Biochemist: The target is a CENP-V/GFA domain-containing protein from Gammaproteobacteria: MATYTASCMCESVSVEVEGDPVGMGICHCKVCRAWSASPVNGFALWPRDKMTIAKGEDQIESYTSSEDNQRAWCKQCGGHLYHIAGPLGMVDVYPSLIEDLEFKPGLHVNYENTIMPMKDGLPKFKDFPSDFGGSGETLPE

The starting nanobody, numbered sequentially along its chain, is: QVQLQESGGGLVQAGGSLRLSCAASGSVSDKRVMTWYRQAPGKQREWVATMLANGKVLYASSVEGRFTLSRDNAKNTVYLQMNSLKPEDTAVYYCNLFQVSGSYWGQGTQVTVSS

Here is the predicted structure of the unmutated complex.
């Protein structure tokens, strides 16, 4: 059983996640792009209570959007840390912050909103897999 | 277009049990995700348990081993069996249903655990 650590750029905040992620992927949705200021958002999901704040809880600010989705960052450097996907009971601790976690995405979600098509052979879900409440429909690469 | 009706709340002594129900009606997808939350007065809403569309259940560690989430697909209903209740379990319990058409909330059912 592994424990992974993610830290913001200034290292004032660190979070830990216990165990391997239930899944890794690439999100193309407009909200993730606006949040990250990036053409895509790499994610790794754990059950919500597998994440703990290891350092700097008083330095964390957050924003809750619709449907109980909370995104958190360090108020000192602005570094983004995690996204609580409340309706799914999951948390995305951004894998780009976790040096000892190999990022091996298995799928793309919200591909209908892509601005950077990727021909990597992975499934391209229009929204998301049916197990997670999505339609399960895939799109061409 | 989806309505949720929670039931089964009430007053119970510490160590007791309650069974909450959340019945969904309307345009309910078989690919739905159903989640229980709770909110105590003056506190933030707390995630309790989630049943994914394939039937897999995830529990918050504060309730794991004491609460069991199950479902009856014929009735579009999930059940939260709450055993070994503690005063800190006192809250309004809310059911959420998530599917492609949106996220839907019930109105909540009160659970009060006396010491």
């Amino acid at each position: 059983m592994a424990t992974y650590t993610a830290s913001c750029m200034c290292e004032s905040v660190s979070v830990e996640v216990e165990g391997d992620p239930v899944g890794m992927g690439i999100c193309h949705c407009k909200v993730c792009r606006a949040w990250s200021a990036s053409p895509v958002n790499g994610f790794a999901l754990w059950p919500r209570d597998k994440m703990t704040i290891a350092k700097g809880e008083d330095q964390i600010e957050s924003y809750t959007s619709s449907e109980d989705n909370q995104r958190a960052w360090c108020k000192q450097c602005g570094g983004h840390l995690y996204h609580i996907a409340g309706p799914l009971g999951m948390v995305d601790v951004y894998p780009s912050l976790i040096e000892d976690l190999e990022f091996k995405p298995g799928l793309h979600v919200n591909y209908e909103n892509t601005i950077m098509p990727m021909k990597d052979g992975l499934p391209k879900f229009k929204d998301f897999p049916s197990d997670f409440g999505g339609s399960g429909e895939t799109l061409p690469e | 277009q989806v309505q949720l009706q929670e039931s089964g709340g009430g007053l119970v002594q510490a160590g007791g049990s309650l069974r909450l129900s959340c019945a969904a009606s309307g345009s309910v997808s078989d690919k739905r995700v159903m989640t229980w939350y709770r909110q105590a007065p003056g506190k933030q809403r707390e995630w309790v348990a989630t049943m994914l569309a394939n039937g897999k259940v995830l529990y918050a560690s504060s309730v794991e081993g004491r609460f069991t989430l199950s479902r009856d697909n014929a009735k579009n209903t999930v059940y939260l069996q709450m055993n070994s209740l503690k005063p800190e379990d006192t809250a309004v319990y809310y059911c959420n249903l998530f599917q492609v058409s949106g996220s839907y909330w019930g109105q909540g059912t009160q659970v009060t655990v006396s010491s």

Where does it sit?

Structural biologist: Across the target's helical G86–L88, strand residues including P47 and M90, and the D127–S135 loop. Every structure and outcome here is computed, with no measured affinity behind it.

Biochemist: Binder T50, in CDR2, grazes target L88 and G89. V100, in CDR3, bonds backbone to backbone with G133 and contacts G134 and S135. How does T50Y+V100A compare with the parent?

Structural biologist: It probably underperforms badly, and no reliable pose emerges. Tyrosine may crowd the site, but either substitution could be responsible.

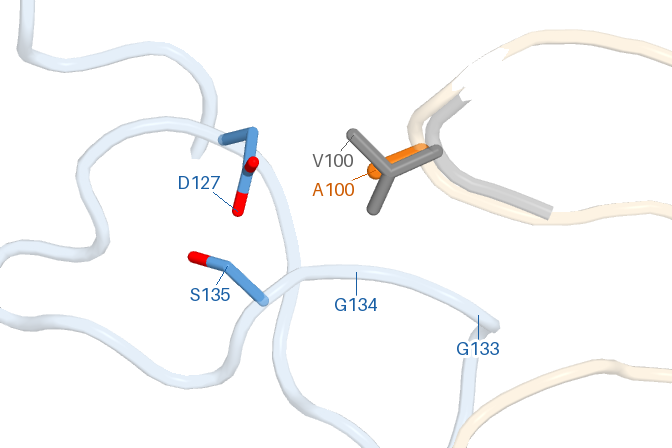
V100A near target D127 and G133–S135, with the old side chain gray, the new orange and target residues blue. In every panel, a dashed line is a polar contact in that particular model; the text follows the consensus of the predictions, so the two can differ.

Biochemist: In CDR1, K31 touches target S130 and hydrogen-bonds to S135's backbone; T35 bonds to P87's backbone. What does K31N+T35N do to affinity?

Structural biologist: Raises it greatly, in the prediction, making this the parent. N31 keeps S130 and bonds to the G133 and G134 backbones, while N35 retains P87. A shorter polar residue may fit that loop better, though neither substitution is isolated.

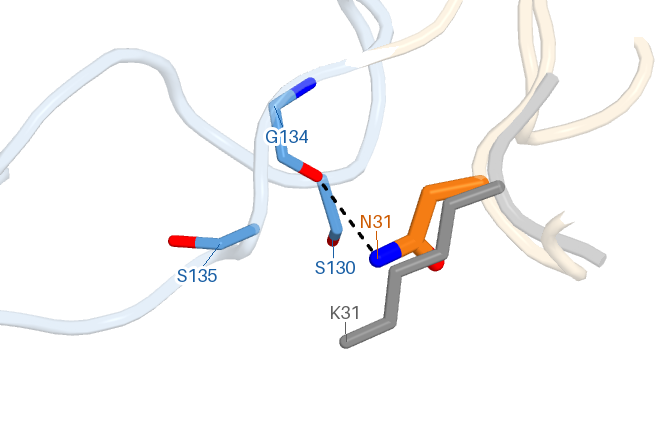
K31N beside target S130, G134 and S135.

Biochemist: V100 now holds only its backbone bond to target G133. Is binding lower or higher after V100I?

Structural biologist: Essentially the same, as modelled, so the parent stays. Isoleucine keeps that bond and reaches target D127, a charged partner that probably offers a hydrocarbon little.

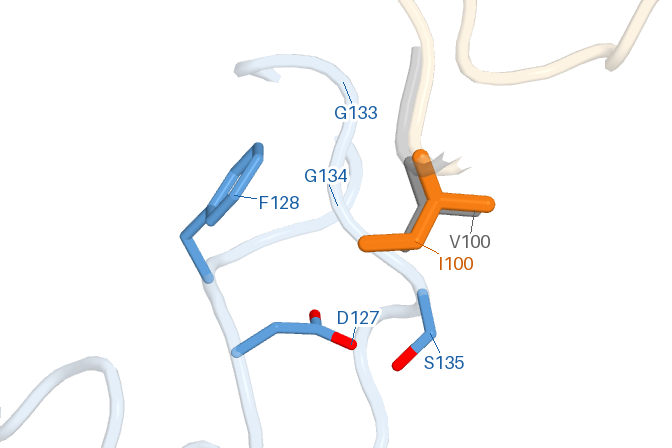
V100I near target D127, F128 and G133–S135.

Biochemist: L58, in CDR2, rests against target P47 and M90. Summarise the consequence of L58Y.

Structural biologist: Enhanced predicted binding, and we carry it forward. Tyrosine keeps both partners and reaches target V22, so its ring seems to cover this hydrophobic patch more fully.

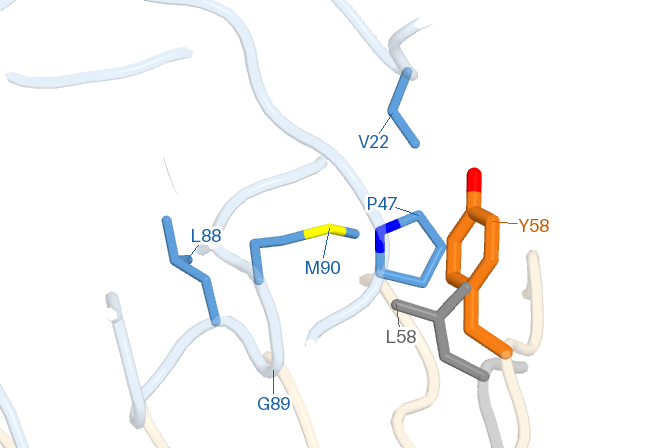
L58Y against target V22, P47 and M90.

Biochemist: With Y58R replacing that ring on V22, P47 and M90, is binding tightened or loosened?

Structural biologist: Greatly loosened, by the look of the model, so tyrosine stays. Arginine retains only P47, and binder S61 loses a hydrogen bond to target D49. A flexible, charged chain probably suits this nonpolar patch poorly.

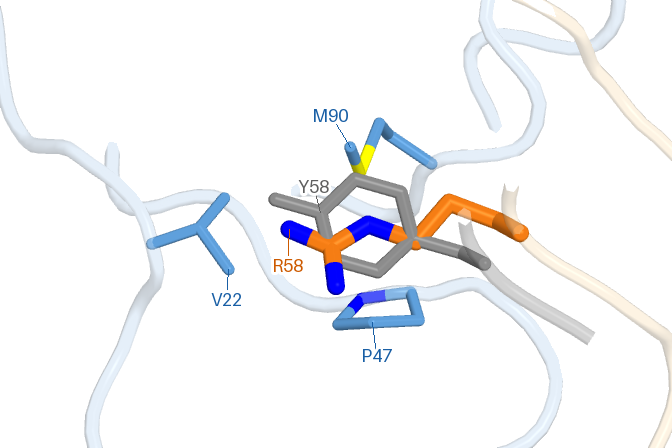
Y58R near target V22, P47 and M90.

Biochemist: M34, in CDR1, has no steady target contact; N54, in CDR2, touches and hydrogen-bonds to target D131. Evaluate M34N+N54S.

Structural biologist: It probably matches the parent, which we keep. N34 also lacks steady contact, while S54 bonds to D131 through backbone and side chain, apparently an adequate replacement.

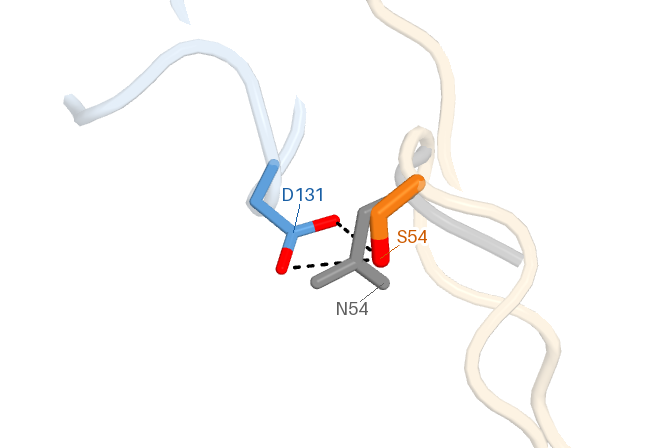
N54S beside target D131.

Biochemist: T50 skims target L88 and G89, and its CDR2 neighbour L52 leans on F132. What does T50N+L52Q do?

Structural biologist: Lowers predicted affinity sharply, so we drop it. Both amides bond to L88's backbone, but binder V33 loses L88 and framework W47 loses target G89. The new bonds may not repay putting polar groups among hydrophobic residues.

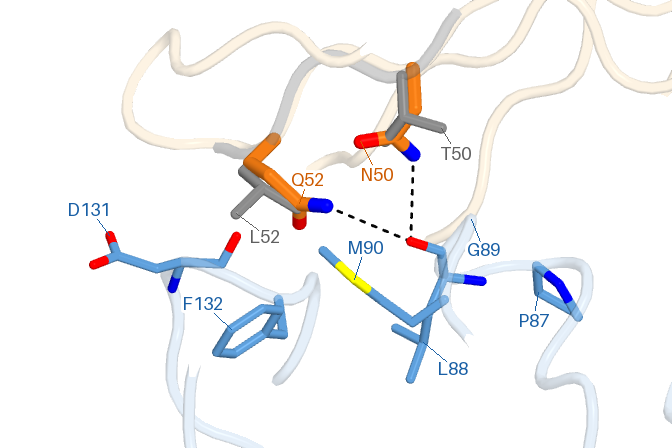
T50N+L52Q near target L88, G89 and F132.

Biochemist: V33, in CDR1, sits against target L88 and F132. Lower or higher after V33M?

Structural biologist: Much lower, computationally, so valine remains. Methionine touches the same residues, and framework Y37 loses its bond to target R48. The contacts hardly explain so large a drop; perhaps the space needs something compact.

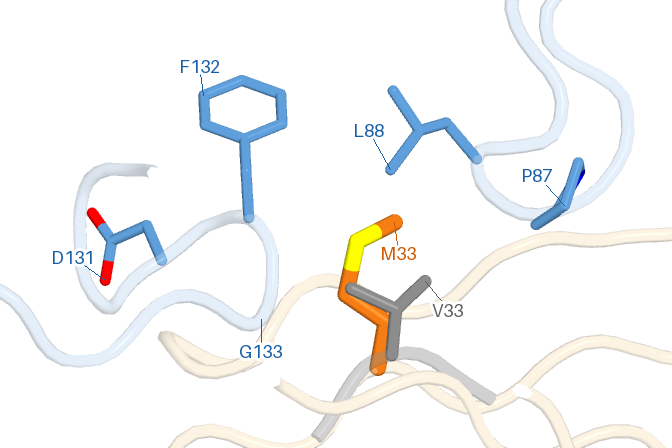
V33M beside target L88 and F132.

Biochemist: N35 bonds to target P87's backbone, and N54 to D131. Summarise N35T+N54S.

Structural biologist: Enhanced binding is predicted, giving a new parent. Both keep their partners, T50 gains a bond to target L88's backbone, and Y37 and W47 settle against target G86 and P47. N54S was neutral alongside M34N, so restoring threonine may be what helps. That also hints that K31N drove the earlier gain.

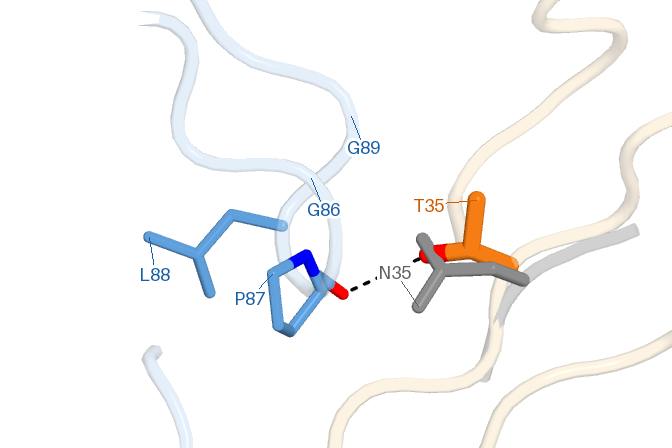
N35T beside target G86–G89.

Biochemist: V33 contacts target L88 and F132, and S54 bonds to D131. Does V33F+S54Y tighten or loosen binding?

Structural biologist: It looks greatly loosened, with no dependable modelled pose, and is discarded. Crowding at 33 would fit the methionine result, though tyrosine could contribute.

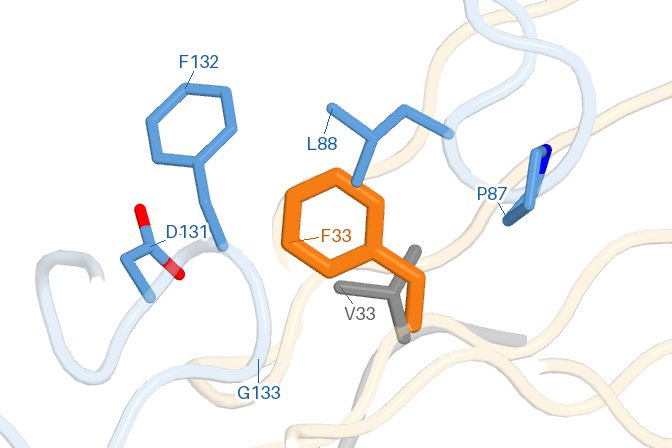
V33F laid onto the earlier design's pose, near target L88 and F132.

Biochemist: Y58 covers target V22, P47 and M90; G102, in CDR3, brushes E67. Evaluate Y58D+G102L.

Structural biologist: It probably falls far below the parent, which stands. D58 merely grazes M90, and L102 hardly meets E67. Uncovering the hydrophobic patch is the likelier cause, echoing arginine.

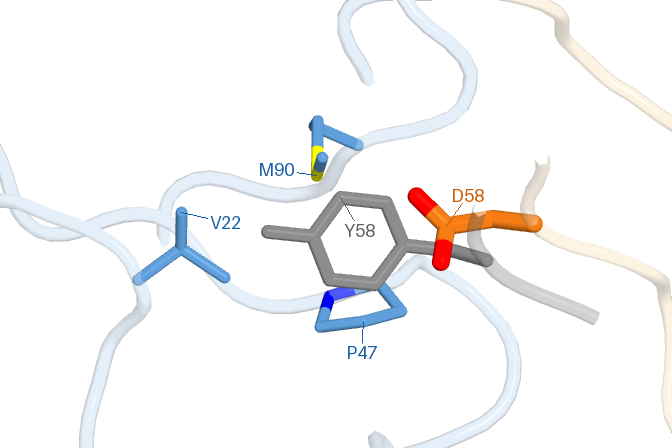
Y58D near target V22, P47 and M90.

Biochemist: A53, in CDR2, touches target D131 and bonds to it through its backbone; G102 brushes E67. What does A53Y+G102D do?

Structural biologist: Lowers expected affinity, so neither is kept. Y53 preserves those bonds and adds target S130, while D102 has no steady contact. Repulsion from E67 is conceivable, but the contacts leave this unexplained.

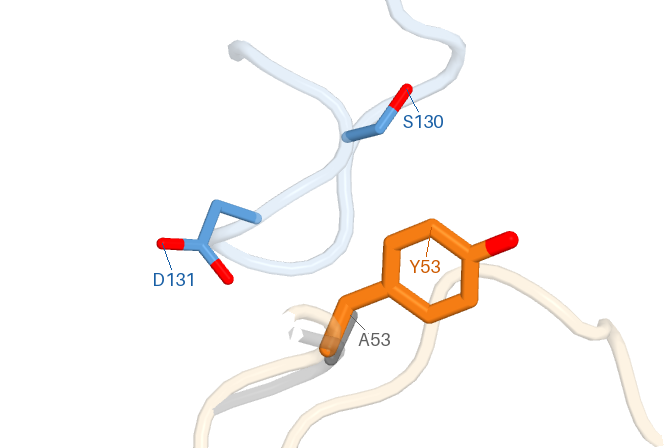
A53Y beside target S130 and D131.

Biochemist: V33 meets target L88 and F132, while F98, in CDR3, lies against P87, L88 and F128. Lower or higher after V33K+F98M?

Structural biologist: Predicted far lower, without a trustworthy pose, so the parent stays. Putting a long, charged chain into that hydrophobic cluster and removing a ring could each be costly.

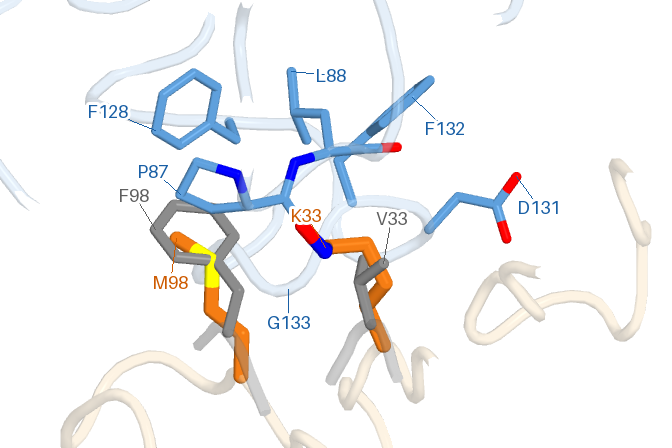
V33K+F98M near target P87, L88, F128 and F132.

Biochemist: S54 bonds to target D131; S103, in CDR3, touches P87. Summarise S54W+S103D.

Structural biologist: Greatly reduced predicted binding, and we set it aside. W54 bonds to target S130 but loses the side-chain bond to D131, and D103 leaves P87. Binder R45 gains a salt bridge to target E67, yet Y37 and W47 lose packing, suggesting a less favorable seating.

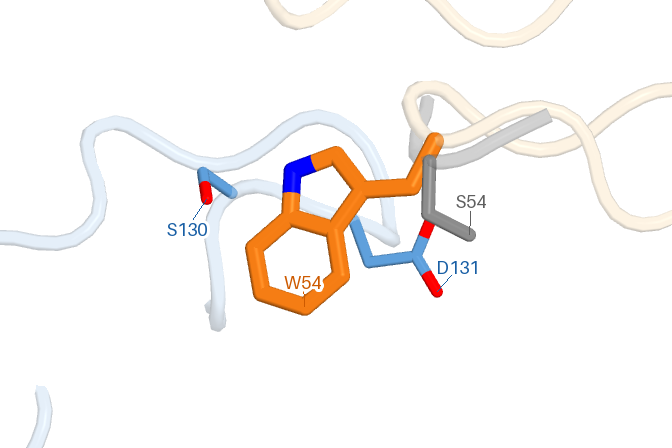
S54W beside target S130 and D131.

Biochemist: G102 skims target E67, and S103 touches P87. Tightened or loosened with G102Y+S103T?

Structural biologist: Loosened, going by the model, so the parent holds. Y102 finds no steady partner, although T103 touches both E67 and P87. Binder N31 loses its bond to target S130. Glycine's flexibility may matter, but it is never replaced alone.

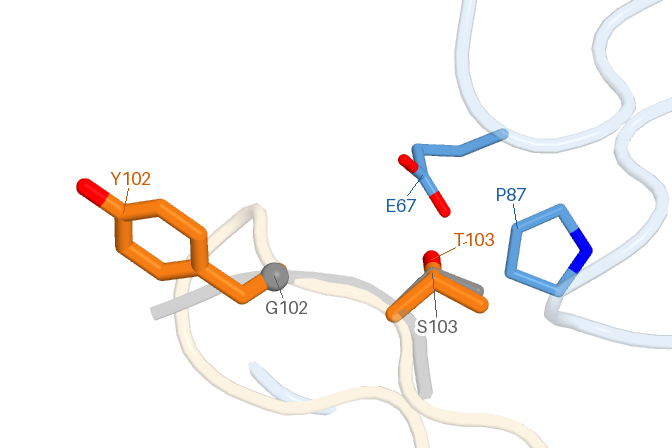
G102Y+S103T near target E67 and P87.

Biochemist: D30, in CDR1, has no steady target contact. Evaluate D30R.

Structural biologist: It probably matches the parent and is not adopted. Arginine finds no partner either, presumably why reversing the charge matters so little.

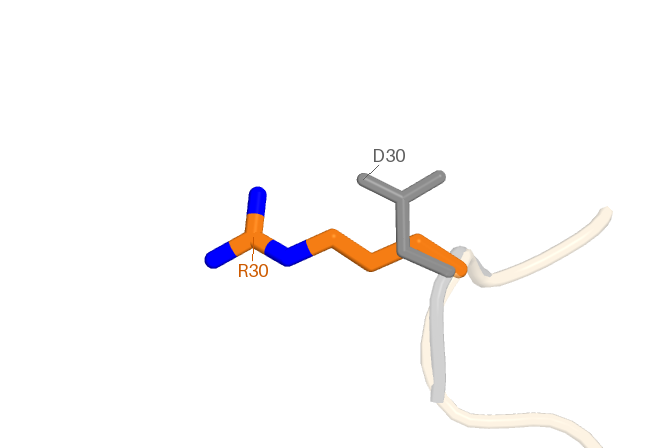
D30R, with no target residue close enough to draw.

Biochemist: L52 rests on target D131 and F132, and S103 on P87. What does L52Y+S103N do?

Structural biologist: Lowers predicted affinity, leaving the parent in place. Y52 adds target M90 and a bond to L88's backbone, and N103 bonds to E67's backbone. However, binder V33 loses L88 and T35 loses its bond to P87, so the additions may displace more useful contacts.

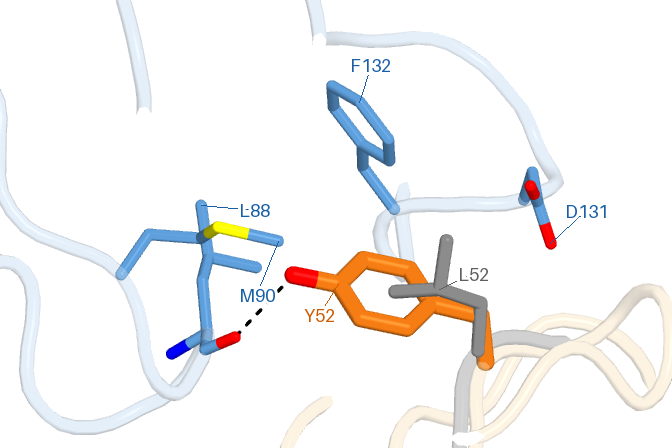
L52Y among target L88, M90, D131 and F132.

Biochemist: A53 holds target D131 through backbone bonds, and S103 touches P87. Lower or higher after A53V+S103A?

Structural biologist: Neither, by prediction, so the parent stays. V53 keeps those bonds and adds target S130, while A103 still touches P87. The serine hydroxyl seems dispensable.

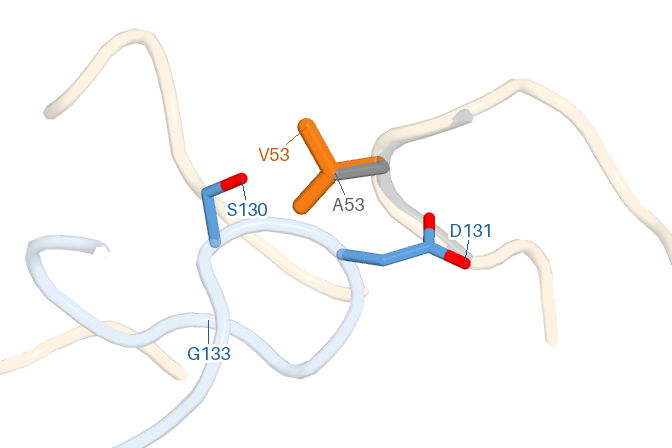
A53V near target S130, D131 and G133.

Biochemist: Which design comes out best overall?

Structural biologist: The one carrying K31N+N54S+L58Y, with T35 restored. It has a confidently modelled interface and is predicted to bind far better than the start: QVQLQESGGGLVQAGGSLRLSCAASGSVSDNRVMTWYRQAPGKQREWVATMLASGKVYYASSVEGRFTLSRDNAKNTVYLQMNSLKPEDTAVYYCNLFQVSGSYWGQGTQVTVSS

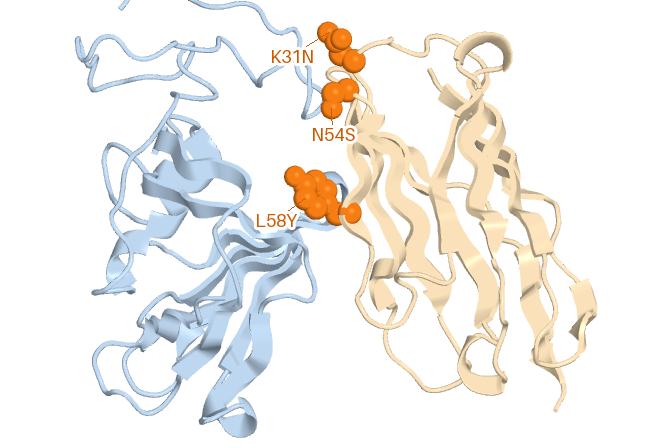
The final complex, target pale blue and binder pale orange, with side chains that differ from the start as orange spheres.

Biochemist: So what does this target want from a binder?

Structural biologist: The predictions favor a snug hydrophobic centre, with compact V33, L52 and aromatic F98 against the target's P87, L88, F128 and F132. Binder 58 does best as tyrosine, covering target V22, P47 and M90. Around these, they favor small polar residues: N31 at the target's S130 loop, S54 at D131, and T35 and T50 at the backbone of P87 and L88. Framework Y37, W47 and S61 complete the interface, along with backbone bonds from binder 53 and 100, where modestly larger aliphatic side chains seem tolerated.

They disfavor charge at binder 58 and lengthening 33. Less certainly, since these came in pairs, avoid bulky rings at 50, 52 and 54, and replacing G102. Extra hydrogen bonds bring no predicted benefit in the variants that also disturb the central packing.